Review of a nanobody against a Buddleja alternifolia pectinesterase inhibitor domain

The starting design is a 113-residue nanobody that sits against a largely helical surface of its target, a pectinesterase inhibitor domain-containing protein from Buddleja alternifolia. All structures and binding effects described here are predictions, not measurements.

Target sequence: MAEFKFNYLFLATAAVVLIAASNSPFAAARSYIGVNQFCRTSDYRRICTKMVKNATTWQEASLNAVTATLELAKRIQAVAPLMKPVLDEKLMKTCQDQIDSQVEDIETSFNALKRNDTASIHTRLGAALSNESCQDTVKESGVEFPLAKAFGYLSRHVDNSLAVVLQI

Starting nanobody: DVQLVESGGGLVQPGGSLRLSCAASESISGIKYMAWYRQGPGEQRELVAVITSVGVTAYADSVKGRFTISRDNAKNMVYLLMSNLRPEDTAVYYCNRMGKKPWGQGTQVTVSS

Co-folded model of the target and the binder:
Amino acid sequence: MAEFKFNYLFLATAAVVLIAASNSPFAAARSYIGVNQFCRTSDYRRICTKMVKNATTWQEASLNAVTATLELAKRIQAVAPLMKPVLDEKLMKTCQDQIDSQVEDIETSFNALKRNDTASIHTRLGAALSNESCQDTVKESGVEFPLAKAFGYLSRHVDNSLAVVLQI
Amino acid sequence: DVQLVESGGGLVQPGGSLRLSCAASESISGIKYMAWYRQGPGEQRELVAVITSVGVTAYADSVKGRFTISRDNAKNMVYLLMSNLRPEDTAVYYCNRMGKKPWGQGTQVTVSS
Repeated sequence: MAEFKFNYLFLATAAVVLIAASNSPFAAARSYIGVNQFCRTSDYRRICTKMVKNATTWQEASLNAVTATLELAKRIQAVAPLMKPVLDEKLMKTCQDQIDSQVEDIETSFNALKRNDTASIHTRLGAALSNESCQDTVKESGVEFPLAKAFGYLSRHVDNSLAVVLQI
Repeated sequence: DVQLVESGGGLVQPGGSLRLSCAASESISGIKYMAWYRQGPGEQRELVAVITSVGVTAYADSVKGRFTISRDNAKNMVYLLMSNLRPEDTAVYYCNRMGKKPWGQGTQVTVSS
């Protein structure tokens, strides 16, 4: 619960309100409460904290984050053919190729993490994050993107995995 | 989309310093990750340093304390300041958006007596 709402109503002083409004250190401090230590640089901290679970080491947090990302990618890959009624054959191939490549990239990162091959982890997660062929092509065609929320959620997961791994 | 051009490489003696530059063809202010990679002879390309849009940095263990990545969003530039250079730092250095193809030409850094 944001304290500003109740404090403003009860205190009702212009100076207190102006100071609180112009300096929101409490909002920043509050955004760190309940955030796993390996998620401090994440743009999606609540999602990141769920992804890393109760990790207390970098290795544990990285493995948990990449595992969560891989599981999501595989679920999207499994349901991607359901887009066929909406996407023509060319669009469908582009989108299927994207998720297939992203699963491969994320899985490669997972295996590289187990080998402590840091360069491969970063490169492959970067490739997965940057791959937006499906989103771009569907946007150009004007067709509604049937899995837009799922692909967006995957993008946030890949971003979080990078944020966790780059804490080293 | 974004063209990245590396420059500033050269021949330098061990213990020397060098500053690499990366010029972007478009605004980089919205680009969350900018990175330097390097590739030595017969080696895989490896991440050296990364900087986020809010200035958070990370470094490969082999360069921590010796290299500094920075970005100047107003000039669309990314930099790598390399200090206390070693022969094993000899490589082609690339600026990139965290593995996004295509890769630029890179800039050669050679550390030799």

Residues are numbered sequentially along each chain, not by an antibody scheme. In the binder's CDR1, K32 forms salt bridges with target D43 and D159, while Y33 lies against target L129, L162 and L166 and hydrogen-bonds to D159. V50 in CDR2 also touches target L166. Framework L47 and CDR3 M98 both rest on target H122, and CDR3 K100 meets target S130. Each mutant is made from, and compared with, the best binder so far, called the parent.

Computationally, the binder carrying K101→R binds far more favorably than the parent. The lysine at this CDR3 position has no lasting partner, whereas arginine hydrogen-bonds to target S101 and forms a salt bridge with D105. Its broad guanidinium group probably engages both well enough to outweigh the like charge of nearby target R124. Elsewhere, framework Y37 gains a hydrogen bond to target T123, and binder M98 reaches target L166. This mutant becomes the parent.

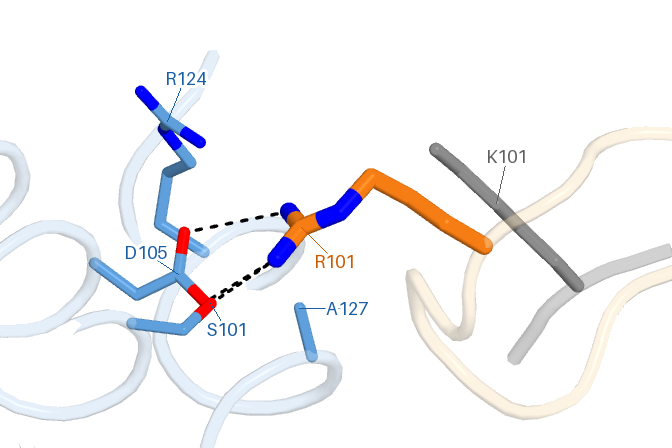
K101→R beside target S101, D105, R124 and A127, with the old side chain in gray, the new one in orange and target residues in blue. In every panel, a dashed line is a polar contact in that particular model; only those that persist from model to model count as bonds in the text.

With K32→R, the binder likely ranks below the parent. Arginine keeps the CDR1 salt bridges to target D43 and D159 and adds a hydrogen bond to the backbone of T41, but it no longer lies against D159. The binder shifts, and its Y33 loses contact with target I168 while its R101 loses the salt bridge to target D105. Fitting the larger charged group here seems to cost contacts across the interface, and K32 stays.

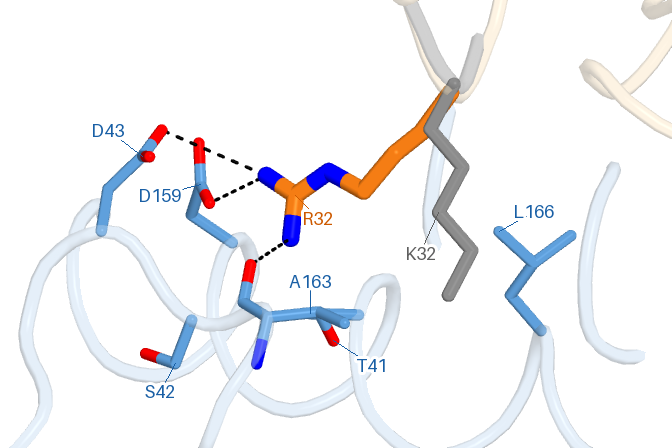
K32→R near target T41, D43 and D159, with the old binder laid onto the new pose.

In CDR2, V56→H raises the predicted affinity. Valine rests against I168, the last residue of the target chain, while histidine only grazes it, and binder Y33 loses its hydrogen bond to target D159. These contacts do not explain the gain. The change is carried forward alongside R101.

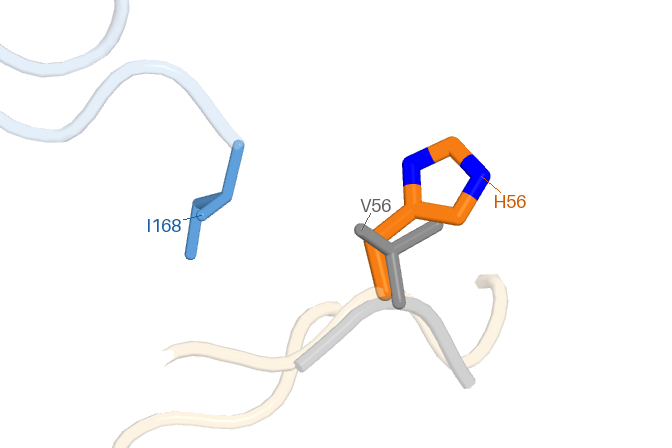
V56→H next to target I168.

Were the binder to take on M98→W, the expected result would be a large loss of binding. Methionine in CDR3 fits against target H122, G126 and L166. Tryptophan keeps G126 and L166 and trades H122 for L162, but binder Y33 comes off target L166 and binder Y37 loses its hydrogen bond to target T123. The rigid indole may take up room that the neighboring binder residues need, and the parent is kept.

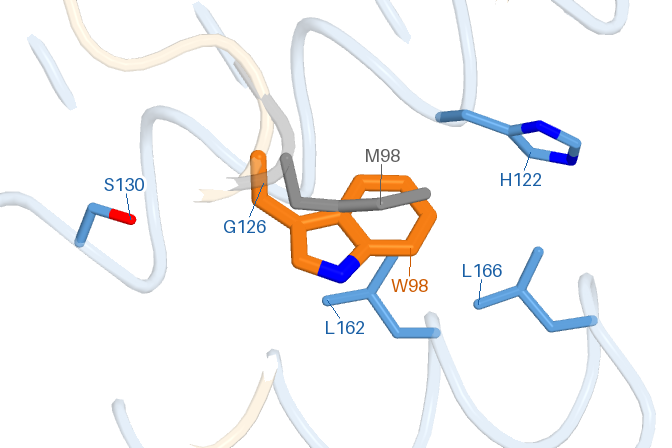
M98→W among target H122, G126, L162 and L166.

The mutant carrying H56→F is computed to bind much less favorably than the parent. Where histidine hardly reaches target I168, phenylalanine presses on both I168 and T41. Binder Y33 regains its hydrogen bond to target D159, and binder V50 picks up target L166. The added contacts give no clear reason for the loss, a reminder that a fuller interface need not be a better one. H56 stays.

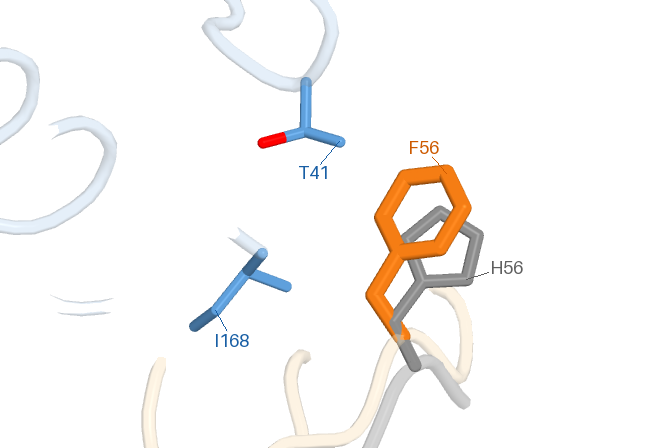
H56→F with target T41 and I168.

With Y33→R, the predicted binding falls far below the parent's. Tyrosine covers the hydrophobic patch of target L129, L162 and L166, and arginine gives this up for a salt bridge with D159. The binder moves, its K32 loses hold of that same aspartate, and its Y37 loses the hydrogen bond to target T123. The new salt bridge thus appears only to replace an existing one, at the price of the ring's contact with the leucines. The change is dropped.

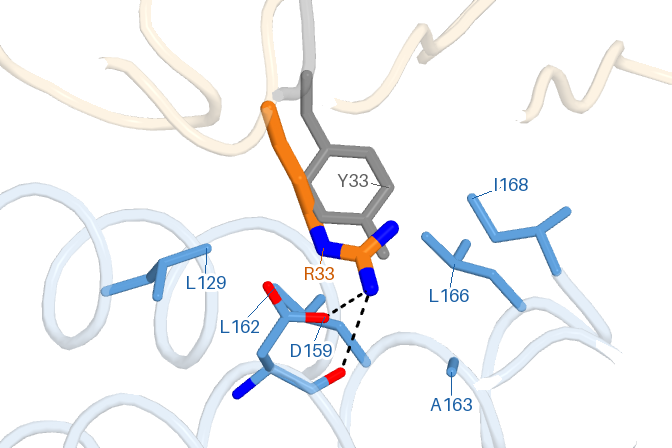
Y33→R with target L129, D159, L162 and L166.

The change M98→L increases the modelled affinity. Methionine touches target H122, G126 and L166, whereas leucine settles against G126 and L162, and binder Y37 now rests on target T123 as well as hydrogen-bonding to it. A glycine leaves a shallow hollow on a helix, and a compact, branched side chain plausibly fills the one at G126 without crowding its neighbors. The parent now carries H56, L98 and R101.

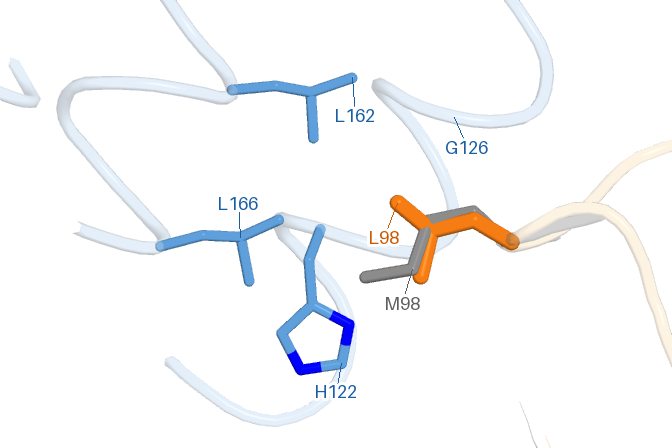
M98→L among target H122, G126, L162 and L166.

Were the binder to adopt Y33→E, the prediction is a severe loss of binding. The mutant cannot be placed on the target with confidence, so its contacts are unknown. On chemical grounds, glutamate is a poor substitute for an aromatic ring on target L129, L162 and L166, and it would bring negative charge close to D159. Y33 is retained.

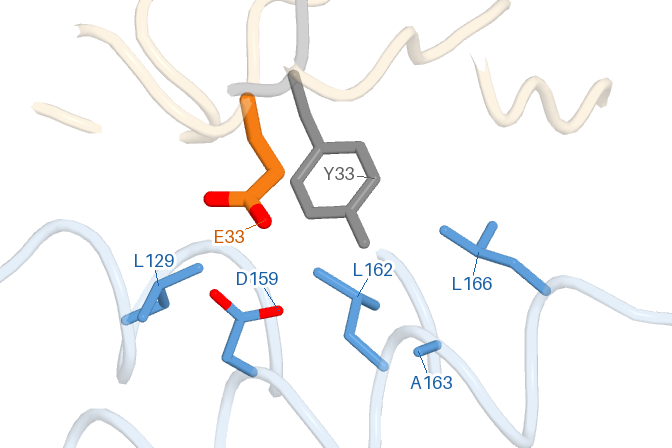
Y33→E shown with target L129, D159, L162 and L166.

Computationally, the binder with R101→V compares very unfavorably with the parent. Valine holds no steady contact, so the hydrogen bond to target S101 and the salt bridge to D105 disappear. Binder Y33 gains a hydrogen bond to target D159 but leaves L166, and binder H56 loses a hydrogen bond that it makes to the backbone of target I168 in this parent. A short nonpolar side chain presumably has neither the reach nor the chemistry for this polar site, and the parent stands.

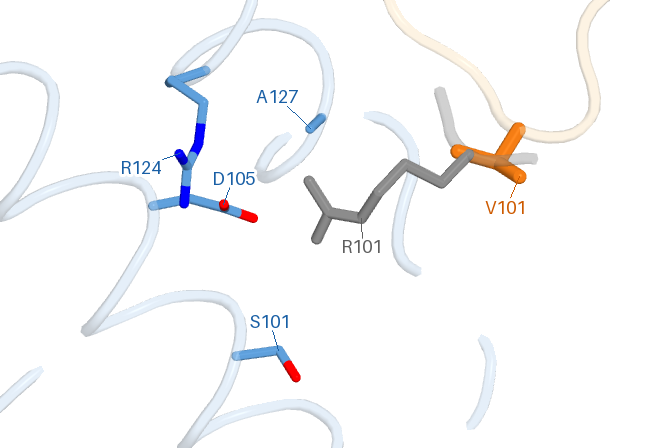
R101→V near target S101, D105 and R124.

With T52→W, the mutant likely ranks far below the parent as a binder. The small CDR2 threonine sits against target I168, while tryptophan lies on T41 and L166 and the binder changes position. Binder V50 moves from target I168 to L166, binder L98 also gains L166, and binder Y33 hydrogen-bonds to target D159, but framework Y37 loses its hold on target T123. The bulky ring seems to lever the binder out of a better arrangement, so T52 stays.

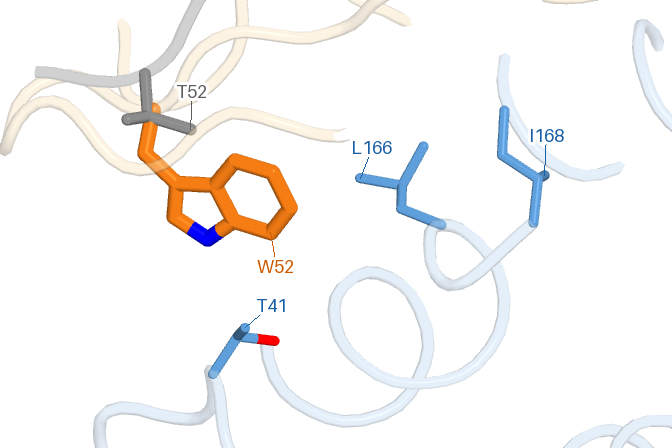
T52→W with target T41, L166 and I168.

Y33→K sharply lowers the computed affinity. Lysine leaves the target's leucine patch to lie against D159 and form a salt bridge with it. The binder shifts, and its K32 loses the salt bridges to both target D43 and D159. As with arginine, a positive charge here probably competes with K32. Since either sign of charge fares badly, the simplest reading is that this position needs the hydrophobic surface of the tyrosine, which is kept.

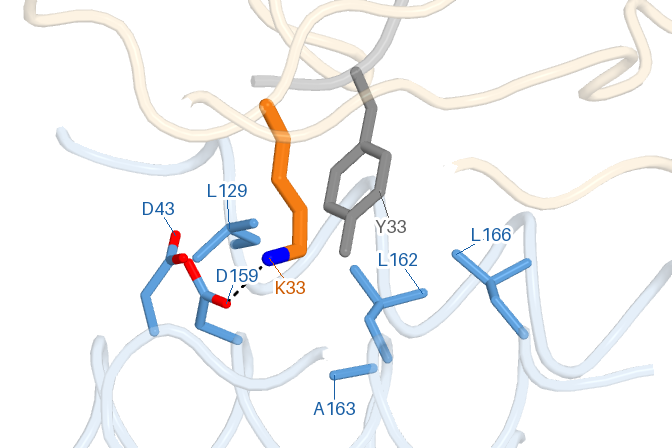
Y33→K with target D43, L129, D159, L162 and L166.

If the binder took on R101→A, the expected result would be much weaker binding. Alanine reaches neither target S101 nor D105. Binder Y37 no longer rests on target T123, and binder H56 loses its bond to the backbone of target I168. Gains between binder Y33 and target D159, and between binder V50 and target L166, do not compensate. That alanine suffers as valine does points to the missing arginine contacts more than to valine's branched shape. The change is not kept.

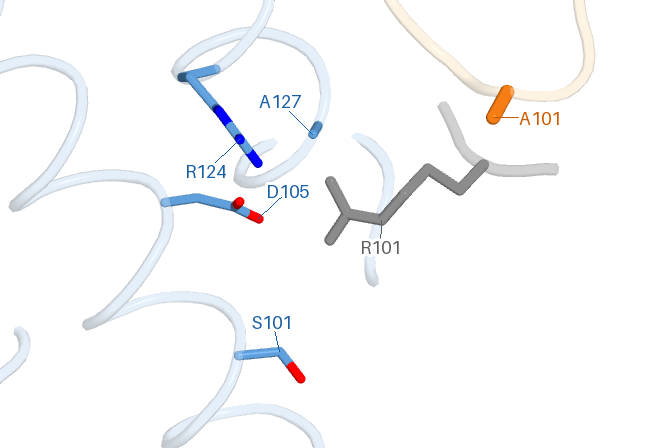
R101→A near target S101, D105 and R124.

The binder carrying L98→Y is modelled as binding far less favorably than the parent. Tyrosine keeps leucine's contacts with target G126 and L162 and adds a hydrogen bond to H122. However, binder Y37 loses its hydrogen bond to target T123, and target I168 loses both its contact with binder V50 and its backbone bond to binder H56. Together with the tryptophan mutant, this suggests that a large aromatic ring here disturbs how the rest of the binder sits. L98 stays.

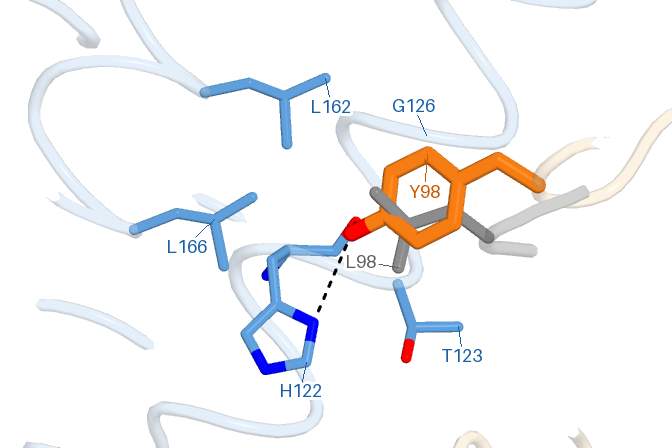
L98→Y among target H122, T123, G126 and L162.

With R101→P, the binder is predicted to rank far beneath the parent. Proline finds no stable partner in place of target S101 and D105, and binder Y37 comes away from target T123, although binder Y33 gains the hydrogen bond to target D159. Proline may also constrain the CDR3 backbone, but the valine and alanine mutants suggest that losing arginine is explanation enough. The parent is unchanged.

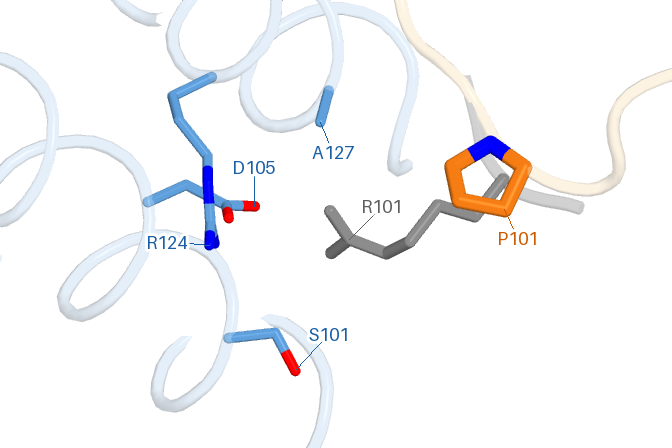
R101→P near target S101, D105 and R124.

K32→Y greatly reduces the predicted affinity. No reliable placement emerges for this mutant, so there are no new contacts to compare. Tyrosine is bulky and uncharged and cannot replace the salt bridges to target D43 and D159. With arginine also falling short, this site appears to favor both the charge and the slim shape of lysine, which stays.

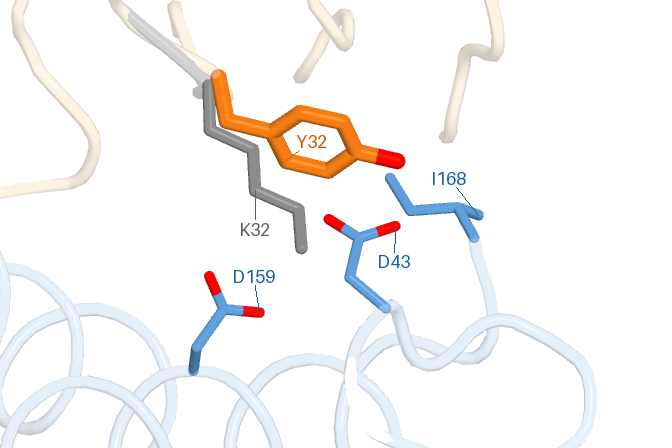
K32→Y near target D43, D159 and I168, with the mutant laid onto the parent's pose.

Were the binder to take on G99→A, the computed result would be a large drop in binding. This CDR3 glycine only brushes target T123 and A127, and alanine adds no more than a light touch on S130. Yet binder Y37 loses its contacts with target T123, and binder R101 loses its salt bridge to target D105. There may be no room for a methyl group so near the helix, or the loop may need a backbone shape that glycine adopts more easily. G99 is retained.

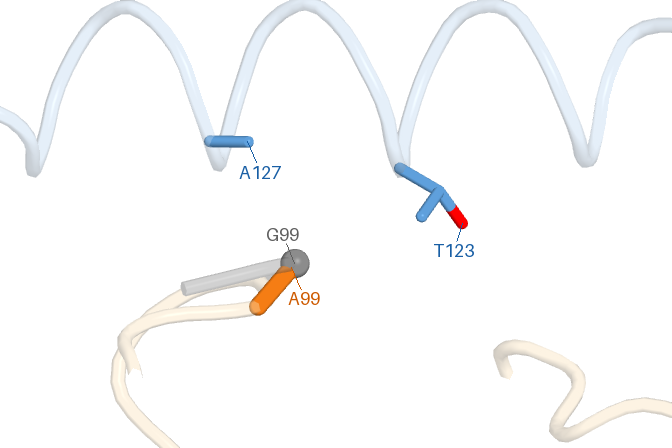
G99→A beside target T123 and A127.

The best design overall is V56→H + M98→L + K101→R. It is predicted to bind far better than the starting nanobody, and its interface is modelled with confidence.

Final nanobody: DVQLVESGGGLVQPGGSLRLSCAASESISGIKYMAWYRQGPGEQRELVAVITSVGHTAYADSVKGRFTISRDNAKNMVYLLMSNLRPEDTAVYYCNRLGKRPWGQGTQVTVSS

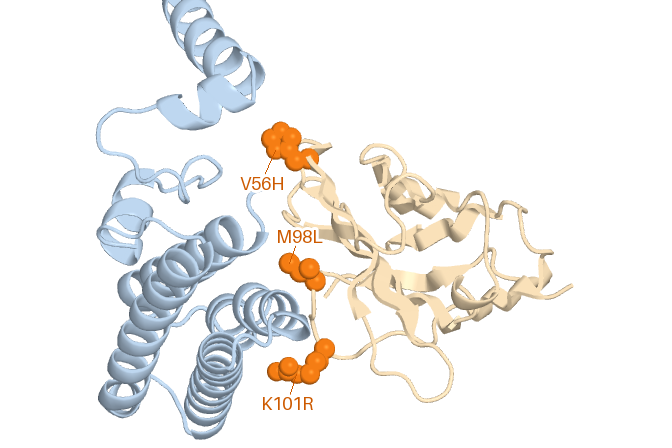
The whole final complex, with the target in pale blue, the binder in pale orange and the side chains that differ from the start as orange spheres.

Against this target, the predictions favor a hydrophobic center flanked by well-placed positive charges. In the center, binder Y33 covers target L129, L162 and L166, and a compact aliphatic residue at binder position 98, leucine being the best tried, fits against target G126 and L162. On one side, lysine at binder position 32 pairs with target D43 and D159. On the other, arginine at binder position 101, the source of the largest predicted gain, reaches target S101 and D105. Around these, binder Y37, L47 and K100 meet target T123, H122 and S130 respectively, while binder V50, T52, H56 and A58 gather around target I168, with the histidine hydrogen-bonding to its backbone.

In the binder, the predictions disfavor charge at position 33, large aromatic side chains at 52, 56 and 98, and every replacement tried for K32, G99 and R101. They also argue against judging a change by the contacts it adds. The hydrogen bond from binder Y33 to target D159 returns in several poorer mutants and is absent from the best design, whereas the one from binder Y37 to target T123 is lost in many poorer mutants and looks worth preserving.